Fitting an antibody to ATP synthase subunit delta

The antibody in this study covered a mostly helical face of ATP synthase subunit delta from Pseudobacteroides. A row of glutamates ran along one side of that surface, beside a hydrophobic patch and a neighboring lysine and aspartate. The structures and all effects on binding described here were computed, not measured.

The target sequence: MPLIDKRYAEALVEIADNANAIDEFQHELVEIIGIYKDQQDFRLFLNNPEVKIDTKKETLKSIFSKDLRPEILNFLLLLLDKDRIKHLPGINDEFIKLADIKRNTLNMTIISAAELDELQITKIKEKYGKLYSATSVKASVEIDQSLIGGVKVKIGDKVIDGSVKGRLESIKELLG

The starting antibody variable domains: VH: EVQLQQSGPELVKPGASVKMSCKASGYTSARGFMHWVKQKPGQGLEWIGYIRPYNGEIKYNEKFKGKATLTSDKSSSTAYMELSSLTSEDSAVYYCAREFLSTYWGQGTLVTVSA VL: DIVMTQSPATLSVTPGDRVSLSCRASQSVILQLHWYRQKSHESPRLLIKYAILRQSGIPSRFSGSGSGSDFTLSINSVEPEDVGVYYCQNLLITPYTFGSGTKLEIK

Modelled complex:
């Protein structure tokens, strides 16, 4: 079920991204998948409808609570609650794809003198996406009327100042 | 797969200190445990302690507090154990072992304390 | 400290035998128990993790069972390469003590 796998993977990638731990989450998930795939009796146990869910949860906690991030362990417990543990390999495959995209995602802040419509935001995202060879672009927009006009773009520690204020300051420095 | 390379054998005098290393290569988890284990010739395994690089957590077997000091260097993926005030009872092979859902062992460092 | 008691101390077998090695913890370690084999002049090697999970690369003739305080390592059909000393280890409560070992020999 690719759609279900993708939904769970999207949720987990967002948690990992917010924790600045995508690589760590990916590593833990790959290790868990290795156990799940290699251990037939364990896999059958987790998927057996005659085993009480509390028994499955206690087994996962007993094995993994010491080593795993709490977020990963809680995710496994959620999959048990939803009867979705069998989707774990597919979720891992989707997580890896989404993690690769996040690593190639350009994150930027657009600071504008005036409100920007969606077309203007899209054009700015496309411009800097191409400039940085990004697979996707995530932008937030802030208003700063002191710019007078134009936009300023922040990408990590870099600031690309295309504002009227910035152009005036550049002209002053050249004449200095 | 993790591989652990330990520093070479040490021949030391009683009362001296020795510091040995354990370098991890291959993929390693930040949350893993680096354990240290003592084995005297022909004897069993004795757990010394662990260091956990991601948060700096250290636990010692009480028997080895004051004898062993564990440190690590995240940038080189290397863990260290220093043994102080050496006696003949400290003559042993010392293993490092990396634990994260699995356990992988180094080849051991032989320490010989000789008058 | 949790005392890990292994039995028997020595086990002499013929290739093809099914064997069981016992490990008893002085208090519950739940599933936080690993089994290792140490061949002569070698480092220990992980066989079974968390009492019941076989480590990658370990032959299927090895299996682990038990929980709480009573654990068993089983070898379905012993091969000559299985000679060595087998240790269990508590990983629940520090110090992470090892058992005294079971030496497996071929007759």
């Amino acid at each position: 079920m690719p759609l279900i796998d993708k939904r769970y993977a999207e949720a987990l990638v967002e948690i990992a991204d917010n924790a600045n731990a995508i690589d760590e989450f990916q590593h833990e998930l790959v290790e868990i998948i290795g156990i799940y795939k290699d251990q037939q009796d364990f896999r059958l146990f987790l998927n057996n409808p005659e085993v009480k869910i509390d028994t499955k949860k206690e087994t996962l906690k007993s094995i993994f609570s010491k080593d795993l991030r709490p977020e990963i362990l809680n995710f496994l417990l959620l999959l048990l609650d939803k009867d979705r543990i069998k989707h774990l390999p597919g979720i891992n495959d989707e997580f890896i794809k989404l993690a690769d995209i996040k690593r190639n995602t350009l994150n930027m802040t657009i600071i504008s003198a005036a409100e920007l419509d969606e077309l203007q935001i899209t054009k700015i995202k496309e411009k800097y996406g191409k400039l940085y060879s990004a697979t996707s672009v995530k932008a937030s927009v802030e208003i700063d009327q002191s710019l007078i006009g134009g936009v300023k773009v922040k990408i990590g520690d870099k600031v690309i100042d295309g504002s009227v204020k910035g152009r005036l300051e550049s002209i002053k420095e050249l004449l200095g | 797969e993790v591989q652990l390379q330990q520093s070479g054998p040490e021949l030391v005098k009683p009362g001296a200190s020795v510091k040995m290393s354990c370098k991890a290569s291959g993929y390693t988890s930040a949350r893993g445990f680096m354990h240290w284990v003592k084995q005297k010739p022909g004897q069993g395994l004795e757990w010394i302690g662990y260091i956990r690089p991601y948060n700096g957590e250290i636990k010692y077997n009480e028997k080895f507090k004051g004898k062993a000091t564990l440190t690590s260097d995240k940038s080189s993926s290397t863990a260290y154990m220093e043994l102080s005030s050496l006696t003949s009872e400290d003559s042993a092979v010392y293993y490092c072992a990396r634990e994260f859902l699995s356990t992988y062992w180094g080849q051991g460092t032989l320490v010989t304390v000789s008058a | 400290d949790i005392v890990m008691t292994q039995s028997p101390a020595t086990l002499s077998v013929t290739p093809g035998d099914r064997v069981s090695l016992s490990c008893r913890a002085s208090q519950s370690v739940i599933l936080q128990l690993h089994w290792y084999r140490q061949k002569s002049h070698e480092s220990p090697r992980l066989l079974i993790k968390y009492a019941i999970l076989r480590q990658s690369g370990i032959p299927s003739r090895f299996s682990g069972s038990g929980s709480g305080s009573d654990f068993t390592l089983s070898i379905n059909s012993v091969e000559p390469e299985d000679v060595g000393v087998y240790y269990c280890q508590n990983l629940l409560i520090t110090p992470y003590t090892f058992g005294s070992g079971t030496k497996l020999e071929i007759k």

Antibody residues carry the label HC (heavy chain) or LC (light chain) and are numbered sequentially along each chain, while unlabeled residues belong to the target. At the outset, the HC loops faced E24, H27, E28 and E31 and reached across to K66 and D67. The LC loops covered Q39, F42, S62 and I63 and met the HC at K66 and D67. Each mutant was built on, and compared with, the best design so far, called the baseline.

Mutant 1. Combining HC R52L with LC Y50K, L53F and Y96L left predicted binding about the same. LC K50 replaced the tyrosine's hydrogen bond to D67 with a salt bridge, and LC F53 added I35 to the leucine's contacts with Q39, F42 and I63. Meanwhile, HC L52 lost the arginine's hydrogen bond to the K66 backbone, and LC L96 gave up a faint contact with K66. Gains and losses may have cancelled, and the starting design remained the baseline.

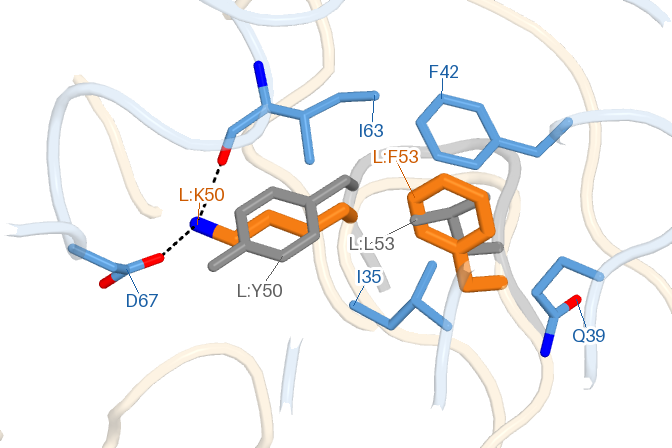
LC L53F and Y50K near I35, Q39, F42, I63 and D67, with old side chains in gray, new ones in orange and target residues in blue. Throughout, dashed lines are the polar contacts of just the one model drawn; the description keeps to bonds found in a majority of the models.

Mutant 2. With HC F33Y and LC L53Q, predicted binding was far weaker. HC F33 had rested against K66, and LC L53 against Q39, F42 and I63. The mutant could not be placed reliably on the target, so its new contacts were unknown. Both mutations put polar groups where hydrocarbon had done the packing, a plausible cost, but either could have been responsible. Neither was kept.

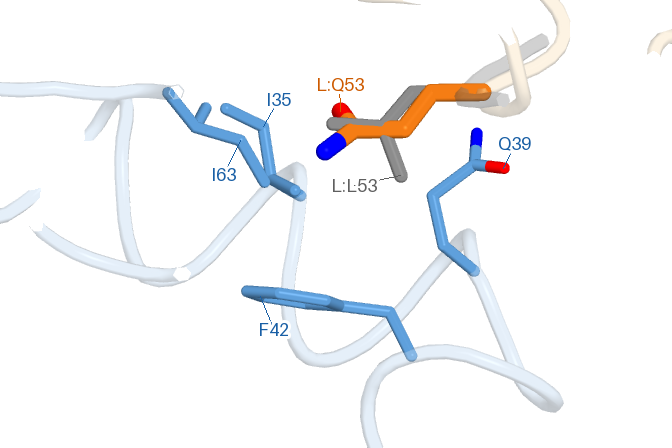
LC L53Q beside I35, Q39, F42 and I63.

Mutant 3. HC F100W on its own strengthened predicted binding. The tryptophan in CDR-H3 retained the phenylalanine's packing against H27, E28, E31 and D67 and added a hydrogen bond to the D67 backbone. An indole offers both a broad face and an NH donor, which probably suited this polar site and outweighed the packing lost by HC R31 on E24 and HC L101 on E31. This mutant became the baseline.

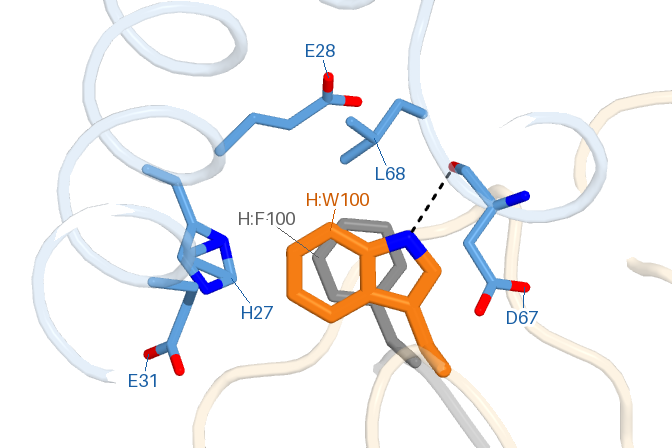
HC F100W among H27, E28, E31, D67 and L68.

Mutant 4. HC S29H weakened predicted binding. The serine in CDR-H1 had only grazed E24, whereas the histidine lay against E24 and E28 and hydrogen bonded to E28. Elsewhere, HC R52 lost its bond to the K66 backbone and HC L101 left L68. With apparent gains locally and losses farther off, the contacts gave no clear explanation. The baseline kept its serine.

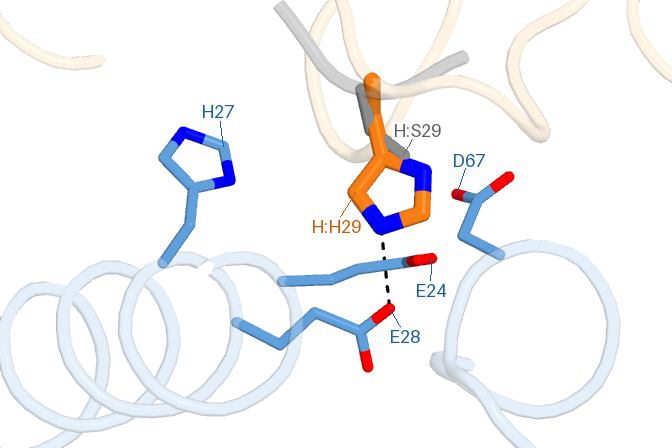
HC S29H with E24, H27, E28 and D67.

Mutant 5. Pairing HC Y27L with LC Y50F made little difference to predicted binding. The target's H27 lost its contacts with both HC position 27 and HC W100. LC F50 stayed against I63 but, lacking a hydroxyl, could no longer hydrogen bond to D67. Neither tyrosine appeared essential in this setting, though the baseline retained both.

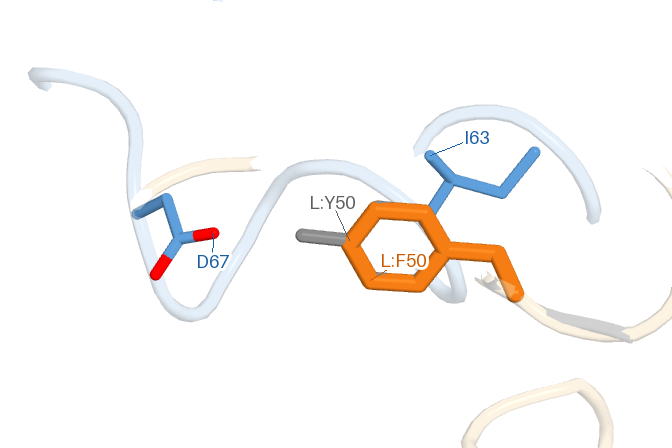
LC Y50F next to I63 and D67.

Mutant 6. HC Y27H and W100N, together with LC Q32L and L53S, made predicted binding much weaker. No dependable model of the complex emerged. The mutations removed the large ring at HC 100, the amide through which LC Q32 had bonded to the S62 backbone, and the hydrophobic side chain at LC 53, besides changing the ring that had touched the target's H27. Stripping several supports at once was the likely problem, but their shares could not be separated. The mutant was dropped.

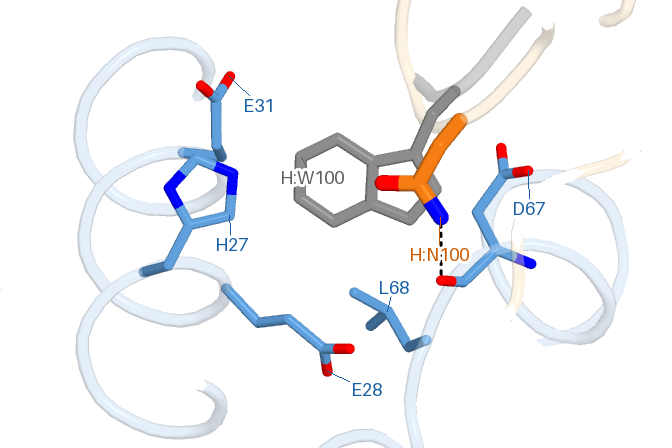
HC W100N with H27, E28, E31, D67 and L68.

Mutant 7. When HC T28Q, S29F and R31E were joined by LC L91R, predicted binding became far weaker. HC Q28 and F29 found no lasting partners. HC R31 had formed a salt bridge with E24, but the glutamate replacing it merely brushed H27. LC R91 kept its backbone hydrogen bond to K66 while bringing a positive charge close to that lysine. LC Y96 gained a hydrogen bond to K66, but HC F33 and R52 lost their hold on it. Mismatched charges at both sites may have contributed, and the baseline stood.

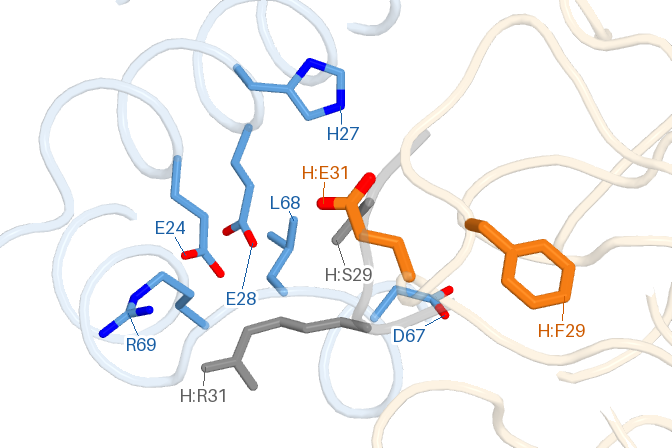
HC R31E and S29F near E24, H27, E28, D67, L68 and R69.

Mutant 8. The combination of HC S29H with LC I30L, L31F and Y50K gave stronger predicted binding. HC H29 packed along E24, H27 and E28 and hydrogen bonded to E28. LC L30 skimmed S62 as the isoleucine had, LC F31 took over the leucine's place on S62 and I63, and LC K50 formed a salt bridge with D67. Nearby, LC Q32 gained a hydrogen bond to the I63 backbone and LC L53 reached I35. Since HC S29H alone had been unfavorable, the benefit presumably came from the LC mutations or from the combination. HC R52 again lost its bond to K66, so that loss was unlikely to be the whole explanation for mutant 4. All four mutations entered the baseline.

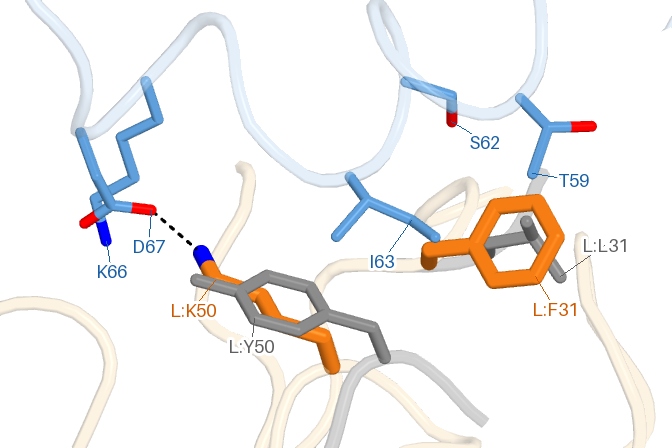
LC L31F and Y50K alongside T59, S62, I63, K66 and D67.

Mutant 9. HC R31N plus LC L53Y left predicted binding far weaker. The antibody shifted on the target. HC N31 lacked the arginine's salt bridge to E24 and only lightly touched S65, R69 and P70, while HC H29 came away from E24 and H27. LC Y53 kept I35 and hydrogen bonded to D38, but abandoned Q39 and F42. Losing the charged anchor, adding a hydroxyl at the hydrophobic patch, or both could have displaced the antibody. Neither mutation was adopted.

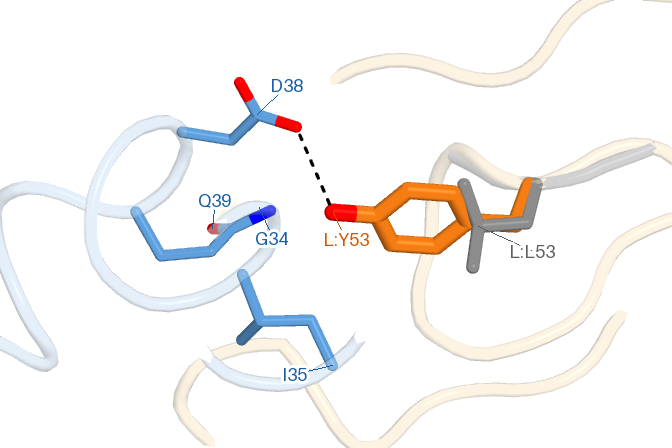
LC L53Y near G34, I35, D38 and Q39, with the old antibody superimposed on the new pose.

Mutant 10. After HC Y27V, predicted binding was essentially unchanged. The tyrosine had leaned on the target's H27, and the shorter valine made no persistent contact. Together with mutant 5, this suggested that the ring contributed little. The baseline stayed as it was.

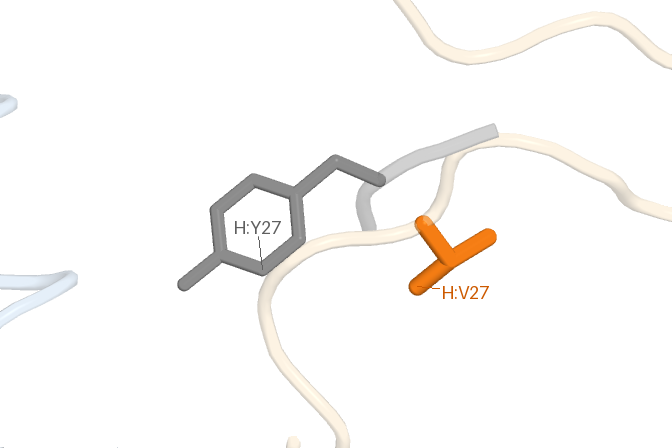
HC Y27V, with the old antibody superimposed on the new pose and no target residue close enough to draw.

Mutant 11. HC L101N and LC L30M together produced weaker predicted binding. HC L101 had packed against F64 and D67, with a backbone hydrogen bond to D67. In a shifted pose, the asparagine still touched D67 but lost F64, and its backbone bonded to that of K66. LC M30 settled against I63, where the leucine had just grazed S62, and HC H29 left E24 and H27. A polar amide was probably a poor partner for F64, although the methionine's role was not isolated. Both were discarded.

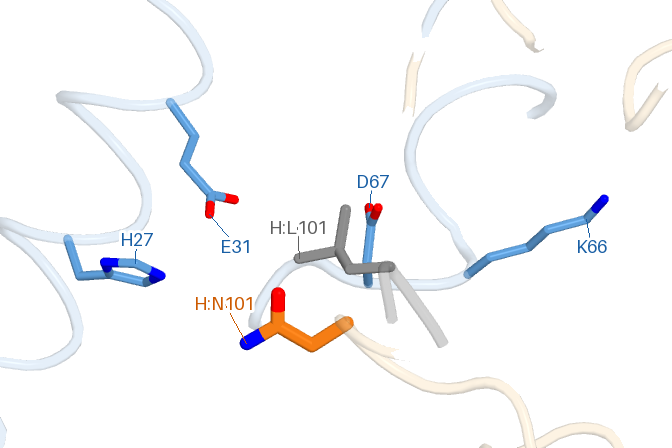
HC L101N with H27, E31, K66 and D67, the old antibody overlaid on the new pose.

Mutant 12. LC Q55E had no appreciable effect on predicted binding. Neither the glutamine nor the glutamate at this CDR-L2 position made steady contact with the target, so the added charge apparently had little to act on. It was not carried forward.

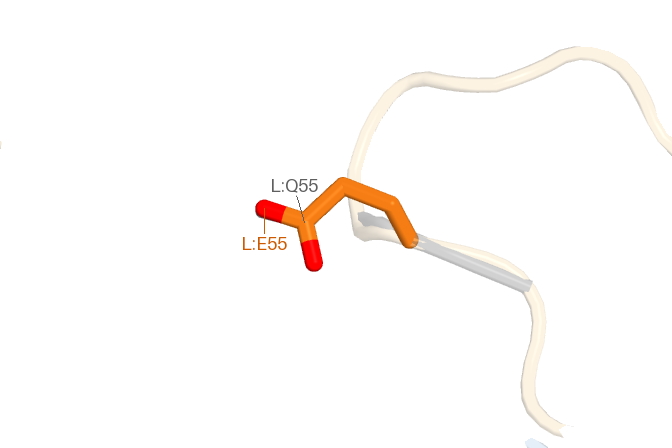
LC Q55E, with no target residue near enough to show.

Mutant 13. With HC T28I and LC L53F, predicted binding grew stronger. HC I28 only brushed H27, where the threonine had made no regular contact. LC F53 kept the leucine's packing on I35, Q39 and F42 and extended it to I63 and F64. Fuller coverage of the hydrophobic patch seemed the likelier source of the gain, but LC L53F was never tested alone and had brought no net benefit as part of mutant 1. The pair joined the baseline.

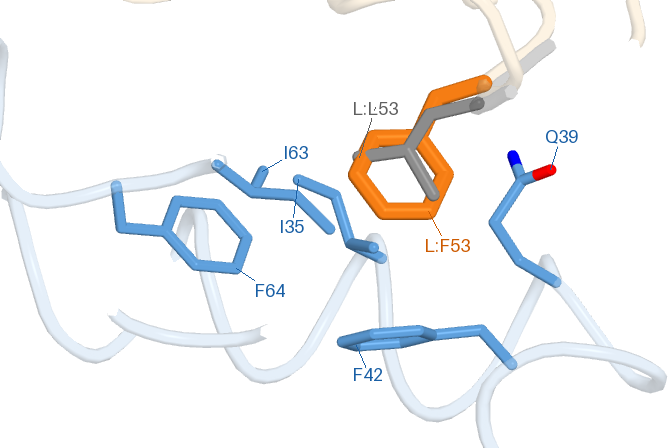
LC L53F against I35, Q39, F42, I63 and F64.

Mutant 14. LC L91D made predicted binding much weaker. The aspartate in CDR-L3 preserved the backbone hydrogen bond to K66 and even added a salt bridge to it, so the contacts did not account for the result. One possibility was that shedding water from a charged side chain cost more than the bridge returned, particularly as HC E99 already paired with K66. That would also fit the arginine in mutant 7. The leucine stayed.

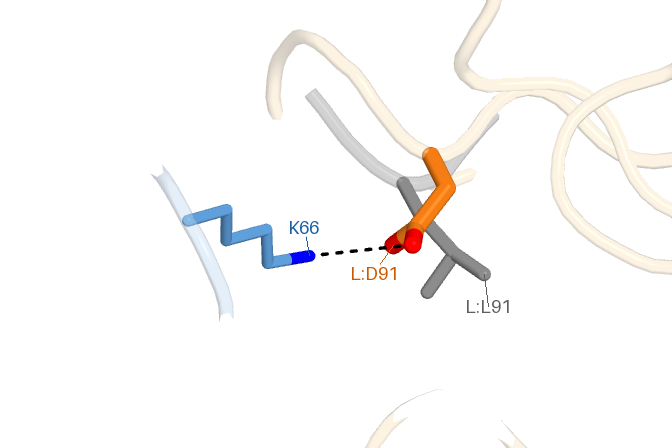
LC L91D beside K66.

The best design overall was mutant 13, with far stronger predicted binding than the starting antibody. It carried HC T28I, S29H and F100W and LC I30L, L31F, Y50K and L53F.

Its sequence: VH: EVQLQQSGPELVKPGASVKMSCKASGYIHARGFMHWVKQKPGQGLEWIGYIRPYNGEIKYNEKFKGKATLTSDKSSSTAYMELSSLTSEDSAVYYCAREWLSTYWGQGTLVTVSA VL: DIVMTQSPATLSVTPGDRVSLSCRASQSVLFQLHWYRQKSHESPRLLIKKAIFRQSGIPSRFSGSGSGSDFTLSINSVEPEDVGVYYCQNLLITPYTFGSGTKLEIK

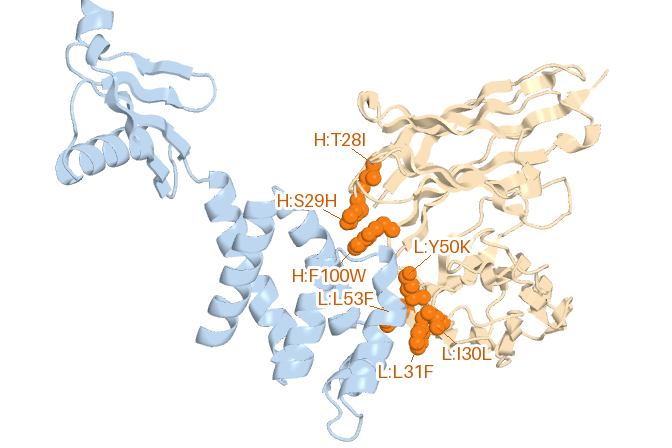
The whole final complex, with the target in pale blue, the antibody in pale orange and side chains that differ from the start as orange spheres.

Taken together, the predictions favored a large aromatic with a hydrogen bond donor at HC 100, spanning E28, E31, D67 and L68; tryptophan there was the only gain traced to a single mutation. They also favored nonpolar side chains over the hydrophobic patch, with phenylalanine at LC 53 and LC 31 and leucine at HC 101, though that evidence came from combined mutations. The best design matched the target's charges with HC R31 at E24, HC E99 at K66 and LC K50 at D67. It also held the target's backbone through LC Q32 and set HC F33 against K66.

HC 27 and LC 55 tolerated the substitutions tried, LC 50 accepted more than one kind of side chain, and histidine at HC 29 appeared in an improved design only alongside other mutations. The predictions argued against a charge at LC 91, even one complementary to K66. With less certainty, they also disfavored polar groups at LC 53 or HC 101, a small side chain at HC 100, and giving up the arginine at HC 31.